# Substitutions in a minibinder against archease

The target is the protein archease: MDFIQQLLTAGERDLDHTADVQLHAWGDTLEEAFEQCAMAMFGYMTDTGTVEPLQATEVETQGDDLQSLLFHFLNEWLYKFSADEFFIAREVKVLNIDQRNFKLRSIGWGEEFSLSKHPQGTEVKAITYSAMQVYNEEKPEVFVILDI

The starting minibinder is: MEYSDEDFDVVADIRPKRGMGGEEQYVELVYARRKSDPSAPKENIGQFVMDVPRNARELERIVRRQIERYLAGLR

Here is the predicted structure of the unmutated complex.
Amino acid sequence: MDFIQQLLTAGERDLDHTADVQLHAWGDTLEEAFEQCAMAMFGYMTDTGTVEPLQATEVETQGDDLQSLLFHFLNEWLYKFSADEFFIAREVKVLNIDQRNFKLRSIGWGEEFSLSKHPQGTEVKAITYSAMQVYNEEKPEVFVILDI
Amino acid sequence: MEYSDEDFDVVADIRPKRGMGGEEQYVELVYARRKSDPSAPKENIGQFVMDVPRNARELERIVRRQIERYLAGLR
């Protein structure tokens, strides 16, 4: 899990100014880089080692290119947390990335976030396209900036 | 909340939610469809979590700014 420190913007006059964090994830395959990026996002919000794999859910994702595929992939997992049932993953597995059609399937195992069980980190408020990079060469790796 | 420009039809669905620390927040869910494919369903193109806005004008400004950020990523 990789982060950069960012300058916090005082936002009392403007609630759409948030802090930023950059995630950097990599793997032996692009699938691994994507799944590690999702785990870095969840790991920013809590200690994923405290999360039990009590339920599994599958997400299908589509984009128009690899960058938008990564964006929607992270956004759909964040949706499970922010706009659904507070879902936090112990583990995310990207099963396959169809690089011709920019589609992927992924499975997450986890449970509902609860302050009585999981330490509170910082809530991710949005995925952004800012400075997003997807490298799919000898070392697949991704960079994404999140609003916190 | 509805928004439209020359390329997209957009709806923002704004829902109350509980923050990680138990505080009151809102989440904006942005759905969009290209005007070039008007029979398609609108799809979620992004979300944004915010603290409770001070008034309706502040809410509308935040919502519109986030819609514009997400549409810029699609252009």

All structures and binding outcomes described here are computed predictions, not measurements.

## Q47R and V49F

Together, Q47R and V49F in binder strand 4 are predicted to destabilize the complex severely. Q47 hydrogen-bonds to target N75 and lies against L78 and Y79, while binder V49 pairs backbones with target K125. The mutant cannot be placed reliably; either larger side chain might disturb this close fit.

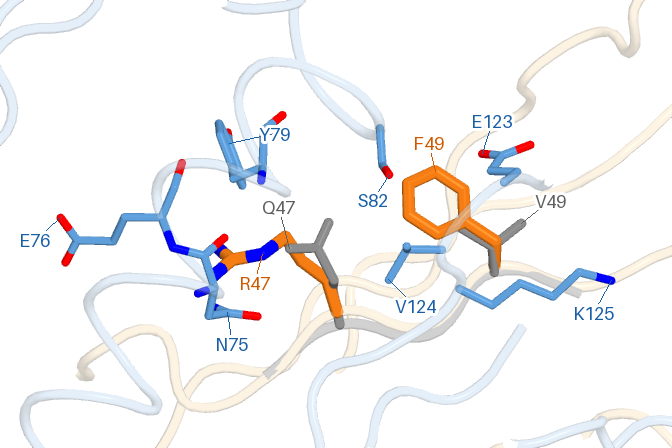
Q47R and V49F on the earlier pose, with old side chains gray, new ones orange and target residues, including N75, Y79 and K125, blue. In every panel, a dashed line is a polar contact in that particular model; the text follows the consensus of the predictions, so the two can differ.

## I45N

With I45N, also in strand 4, the binder is predicted to bind far more weakly. I45 only grazes target F71 and H72, and no dependable pose emerges, so contacts explain little. Asparagine may support the strand less well than isoleucine.

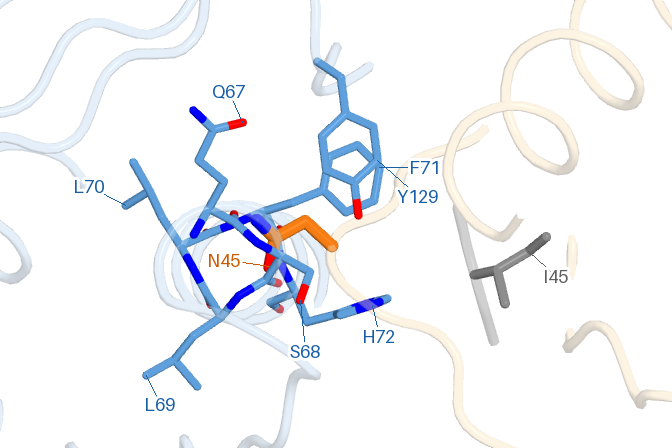
I45N overlaid on the earlier pose near target F71 and H72.

## R65E and Q66V

The helix substitutions R65E and Q66V are expected to reduce affinity sharply. Both original residues brush target D16. Glutamate could repel that aspartate, but the mutant's placement is uncertain and valine may also contribute.

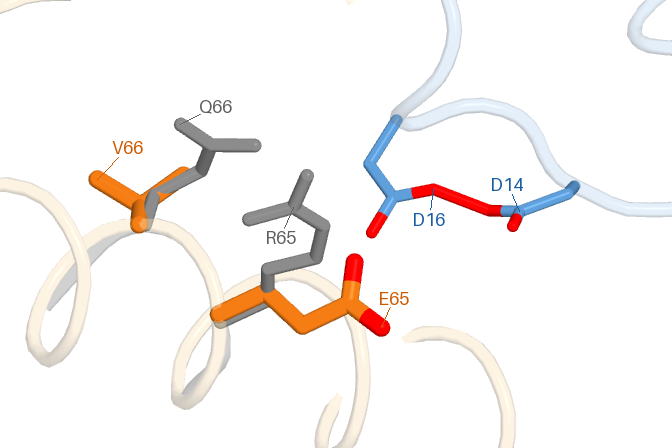
R65E and Q66V on the earlier pose beside target D14 and D16.

## Q66K

Q66K leaves predicted affinity essentially unchanged, so the start remains the best design so far. The lysine forms a salt bridge with target D147, but binder Q47 loses its hydrogen bonds to target N75, and binder F48 leaves target T18. These changes may cancel.

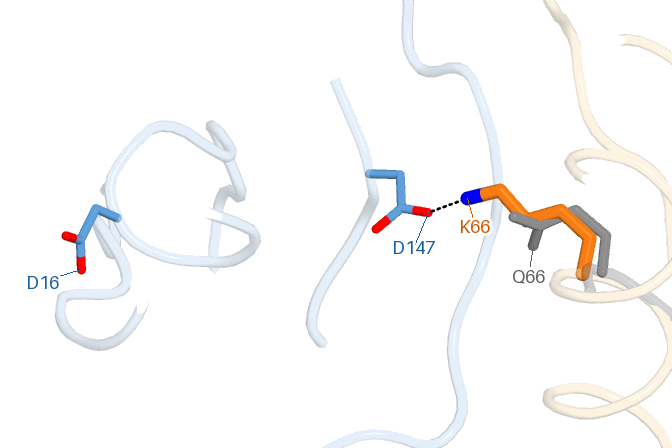
Q66K with target D16 and D147.

## M20L

The loop mutant M20L is inferior by the score. Methionine nestles among target M45, F81, F113, Q120 and E123, whereas leucine yields no trustworthy pose. This partly aromatic pocket probably prefers a long, flexible side chain to a branched one.

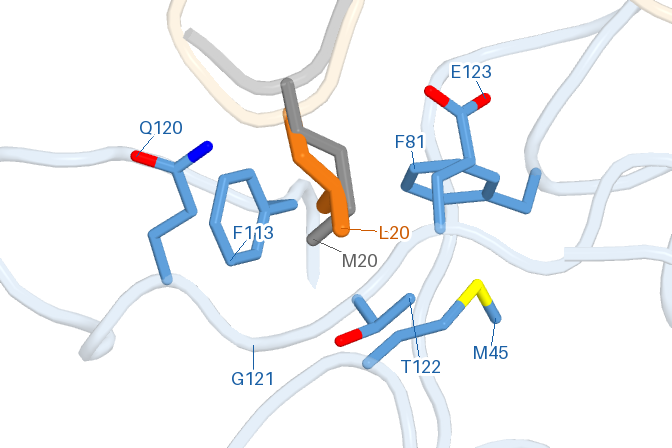
M20L with target M45, F81 and F113.

## F48L

F48L, in strand 4, is predicted to bind more tightly and is carried forward. Phenylalanine contacts target D16, T18 and A126; leucine rests against K125 instead. Binder Y70 gains a hydrogen bond to the target I127 backbone, although binder Q47 loses its bonds to target N75 and binder E23 approaches the like-charged target E123. A less bulky residue may let the binder settle better.

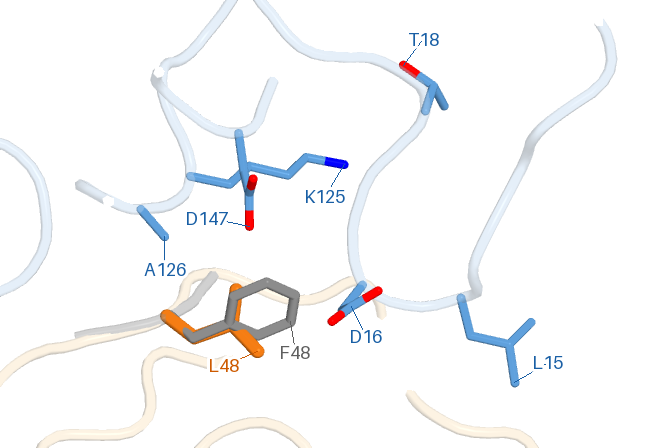
F48L among target D16, T18, K125 and A126.

## L29Y

Adding L29Y in strand 3 is expected to reduce affinity. Both side chains lie against target Y79 and A83, so the contacts do not explain the loss. Tyrosine may simply fit that surface less comfortably.

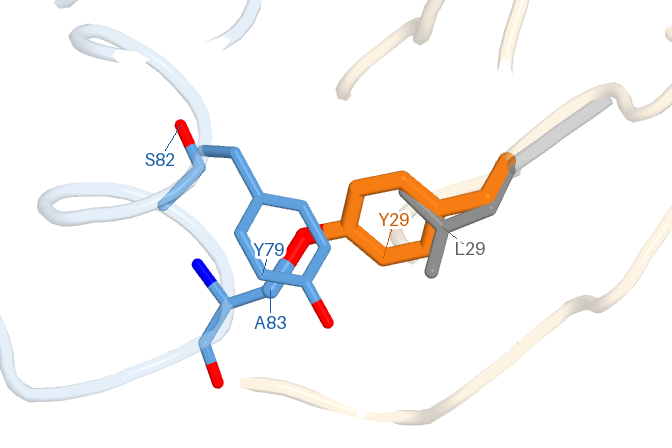
L29Y beside target Y79 and A83.

## G21D and D51R

The loop substitutions G21D and D51R are predicted to destabilize the complex greatly. G21 skims target L115 and Q120, and binder D51 skims target L15 and K125. Without a reliable pose, lost glycine flexibility and repulsion between arginine and target K125 both remain possible causes.

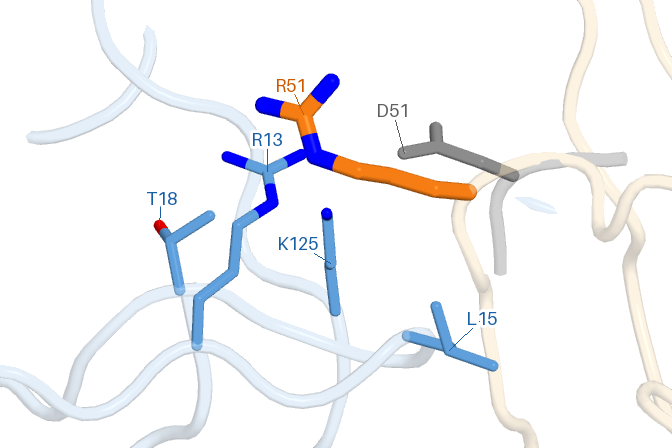
D51R on the earlier pose near target L15 and K125.

## M20F and Q47N

Combining M20F with Q47N gives a mutant that is far inferior by the score. Its placement is unresolved. A rigid ring may crowd the pocket around binder M20, while the shorter asparagine may fail to reach target L78 and Y79.

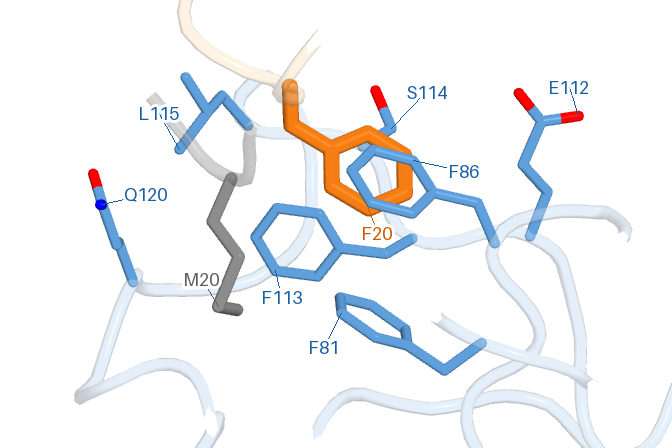
M20F on the earlier pose near target F81, F86 and F113.

## E58I and R61F

With E58I and R61F in the helix, the binder is predicted to bind much more weakly. E58 leans on target L15, while binder R61 has no persistent partner. No convincing pose results; replacing surface charges with hydrophobic groups may unsettle the helix.

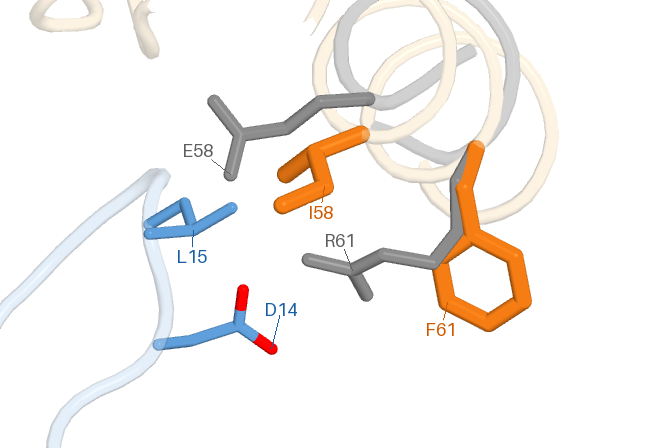
E58I and R61F on the earlier pose beside target D14 and L15.

## L48M

L48M is predicted to stabilize the complex substantially, giving the best design so far. The side chain moves from target K125 to A126. Binder Q25 gains a hydrogen bond to target E123, and binder Q47 one to the target Y79 backbone, while binder Y70 releases target I127. Flexible methionine may suit this spot beside the paired strands better than leucine or phenylalanine.

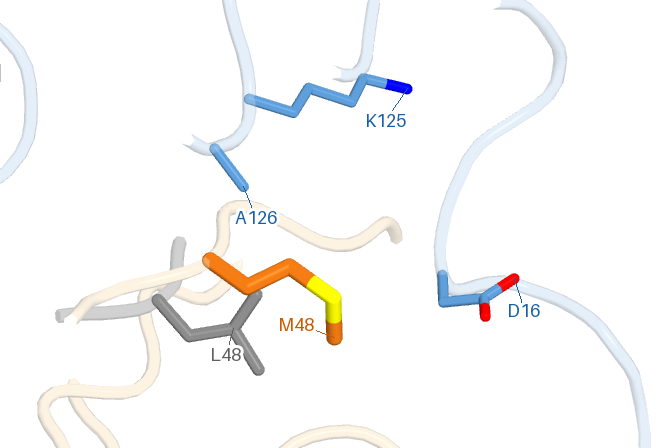
L48M with target D16, K125 and A126.

## Q47L

On this background, Q47L is expected to reduce affinity markedly. Glutamine's contacts with target L78 and Y79 disappear as the binder shifts, leaving leucine only glancing off target P53 and W109. Binder E58 and I62 also leave target L15. The lost hydrogen bond may have helped hold the pose.

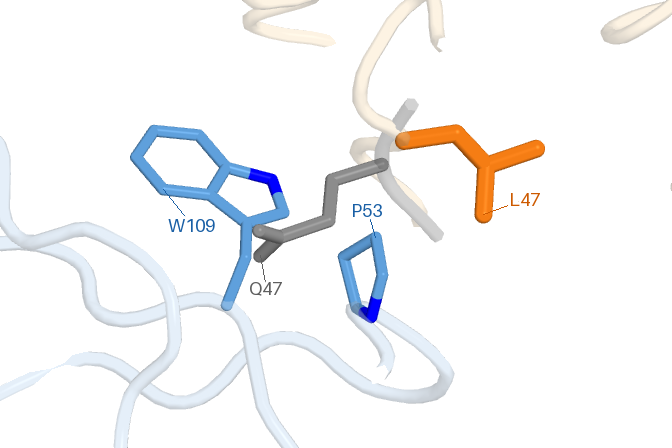
Q47L near target P53 and W109, with the old binder overlaid on the new pose.

## V11F and R15Y

The strand 2 pair V11F and R15Y is far inferior by the score. Position 11 has no lasting target contact before or after, and tyrosine loses arginine's light touch on target Y79 and A83. The binder shifts, breaking its R18 salt bridge to target E112. Either aromatic residue could be responsible.

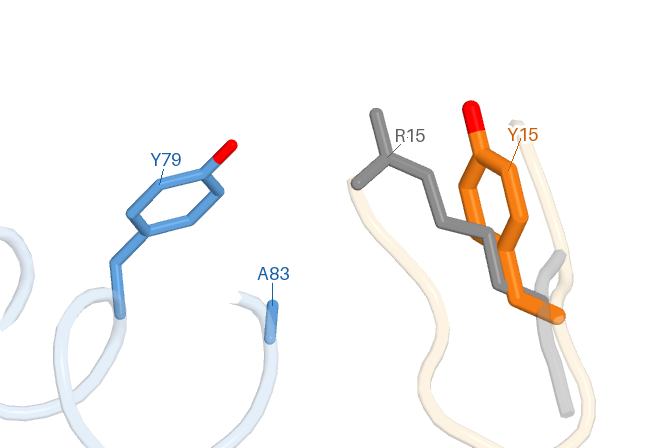
R15Y with target Y79 and A83.

## E60G

E60G is predicted to destabilize the complex strongly. The glutamate makes no consistent target contact, yet the mutant cannot be positioned with confidence. Glycine favors helices poorly, so the damage may lie in the binder's own fold.

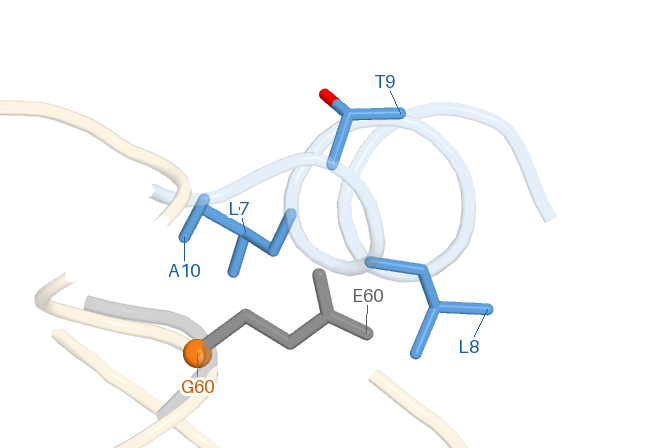
E60G on the earlier pose, with target L7, L8, T9 and A10.

## E28V and Q47L

The mutant carrying E28V and Q47L is predicted to bind far more tightly, and both substitutions are kept. L47 retains glutamine's packing against target L78 and Y79 and adds N75. A hydrogen bond from its backbone to target N75 replaces the one to Y79. The gain comes despite binder R18 leaving target F86 and E112, and binder L29 leaving target A83.

Since Q47L alone fares badly on the same background, E28V makes the difference here, though it is untested by itself. Position 28, in strand 3, has no regular target contact as either residue. Valine may stiffen the sheet enough to seat the leucine.

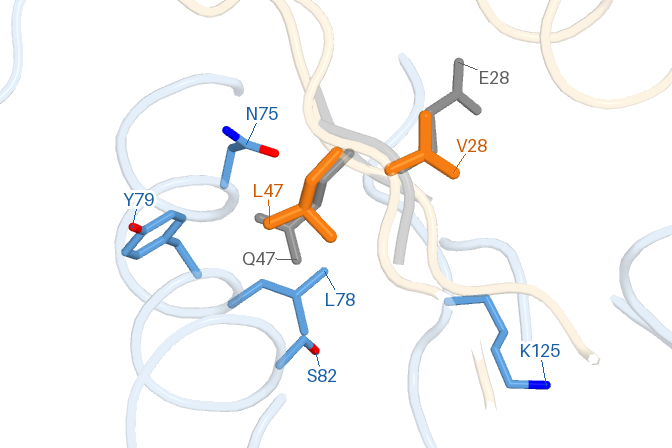
Q47L and E28V, with target N75, L78 and Y79.

## R18K and G46N

R18K in strand 2 and G46N in strand 4 are together expected to reduce affinity greatly. Lysine, like arginine, only brushes target F86. Glycine lightly touches target F71 and N75, whereas asparagine contacts Y79 and bonds to N75 through its backbone. The pose shifts: binder N44 and L47 lose their bonds to target N75, and binder M48 pairs with target K125, suggesting a slipped strand register.

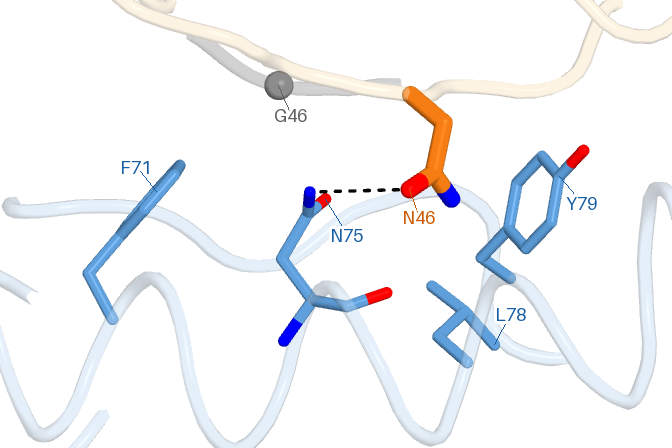
G46N with target F71, N75, L78 and Y79.

## What archease wants from a binder

The best design overall carries E28V, Q47L and F48M and is predicted to bind far more tightly than the start: MEYSDEDFDVVADIRPKRGMGGEEQYVVLVYARRKSDPSAPKENIGLMVMDVPRNARELERIVRRQIERYLAGLR

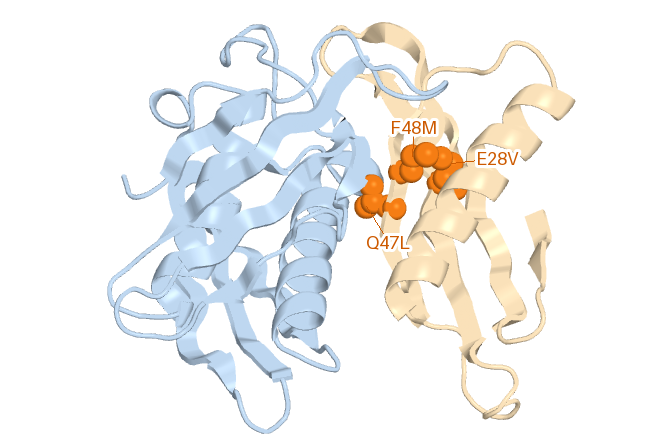
The final complex, with the target pale blue, the binder pale orange and substituted side chains as orange spheres.

The predictions favor an interface built on binder strand 4. N44 hydrogen-bonds to target N75, and binder V49 pairs with target K125. Leucine at 47 covers target L78 and Y79, but only when accompanied by valine at 28. Methionine is the preferred residue tried at 48, though it is not among the final design's main contacts, and also at 20, where it fills the pocket at target M45, F81 and F113.

Around this core, binder V27, L29 and Y70 supply hydrophobic contacts to target A83, Y79 and F71, respectively. Basic binder residues K17, R65 and R69 meet the target's acidic E123, D14 and D147.

The predictions disfavor leucine at binder position 20, tyrosine at 29, asparagine at 45 and glycine at 60, as well as changes that displace strand 4. Even residues with little target contact need care, probably because they hold the binding surface in shape.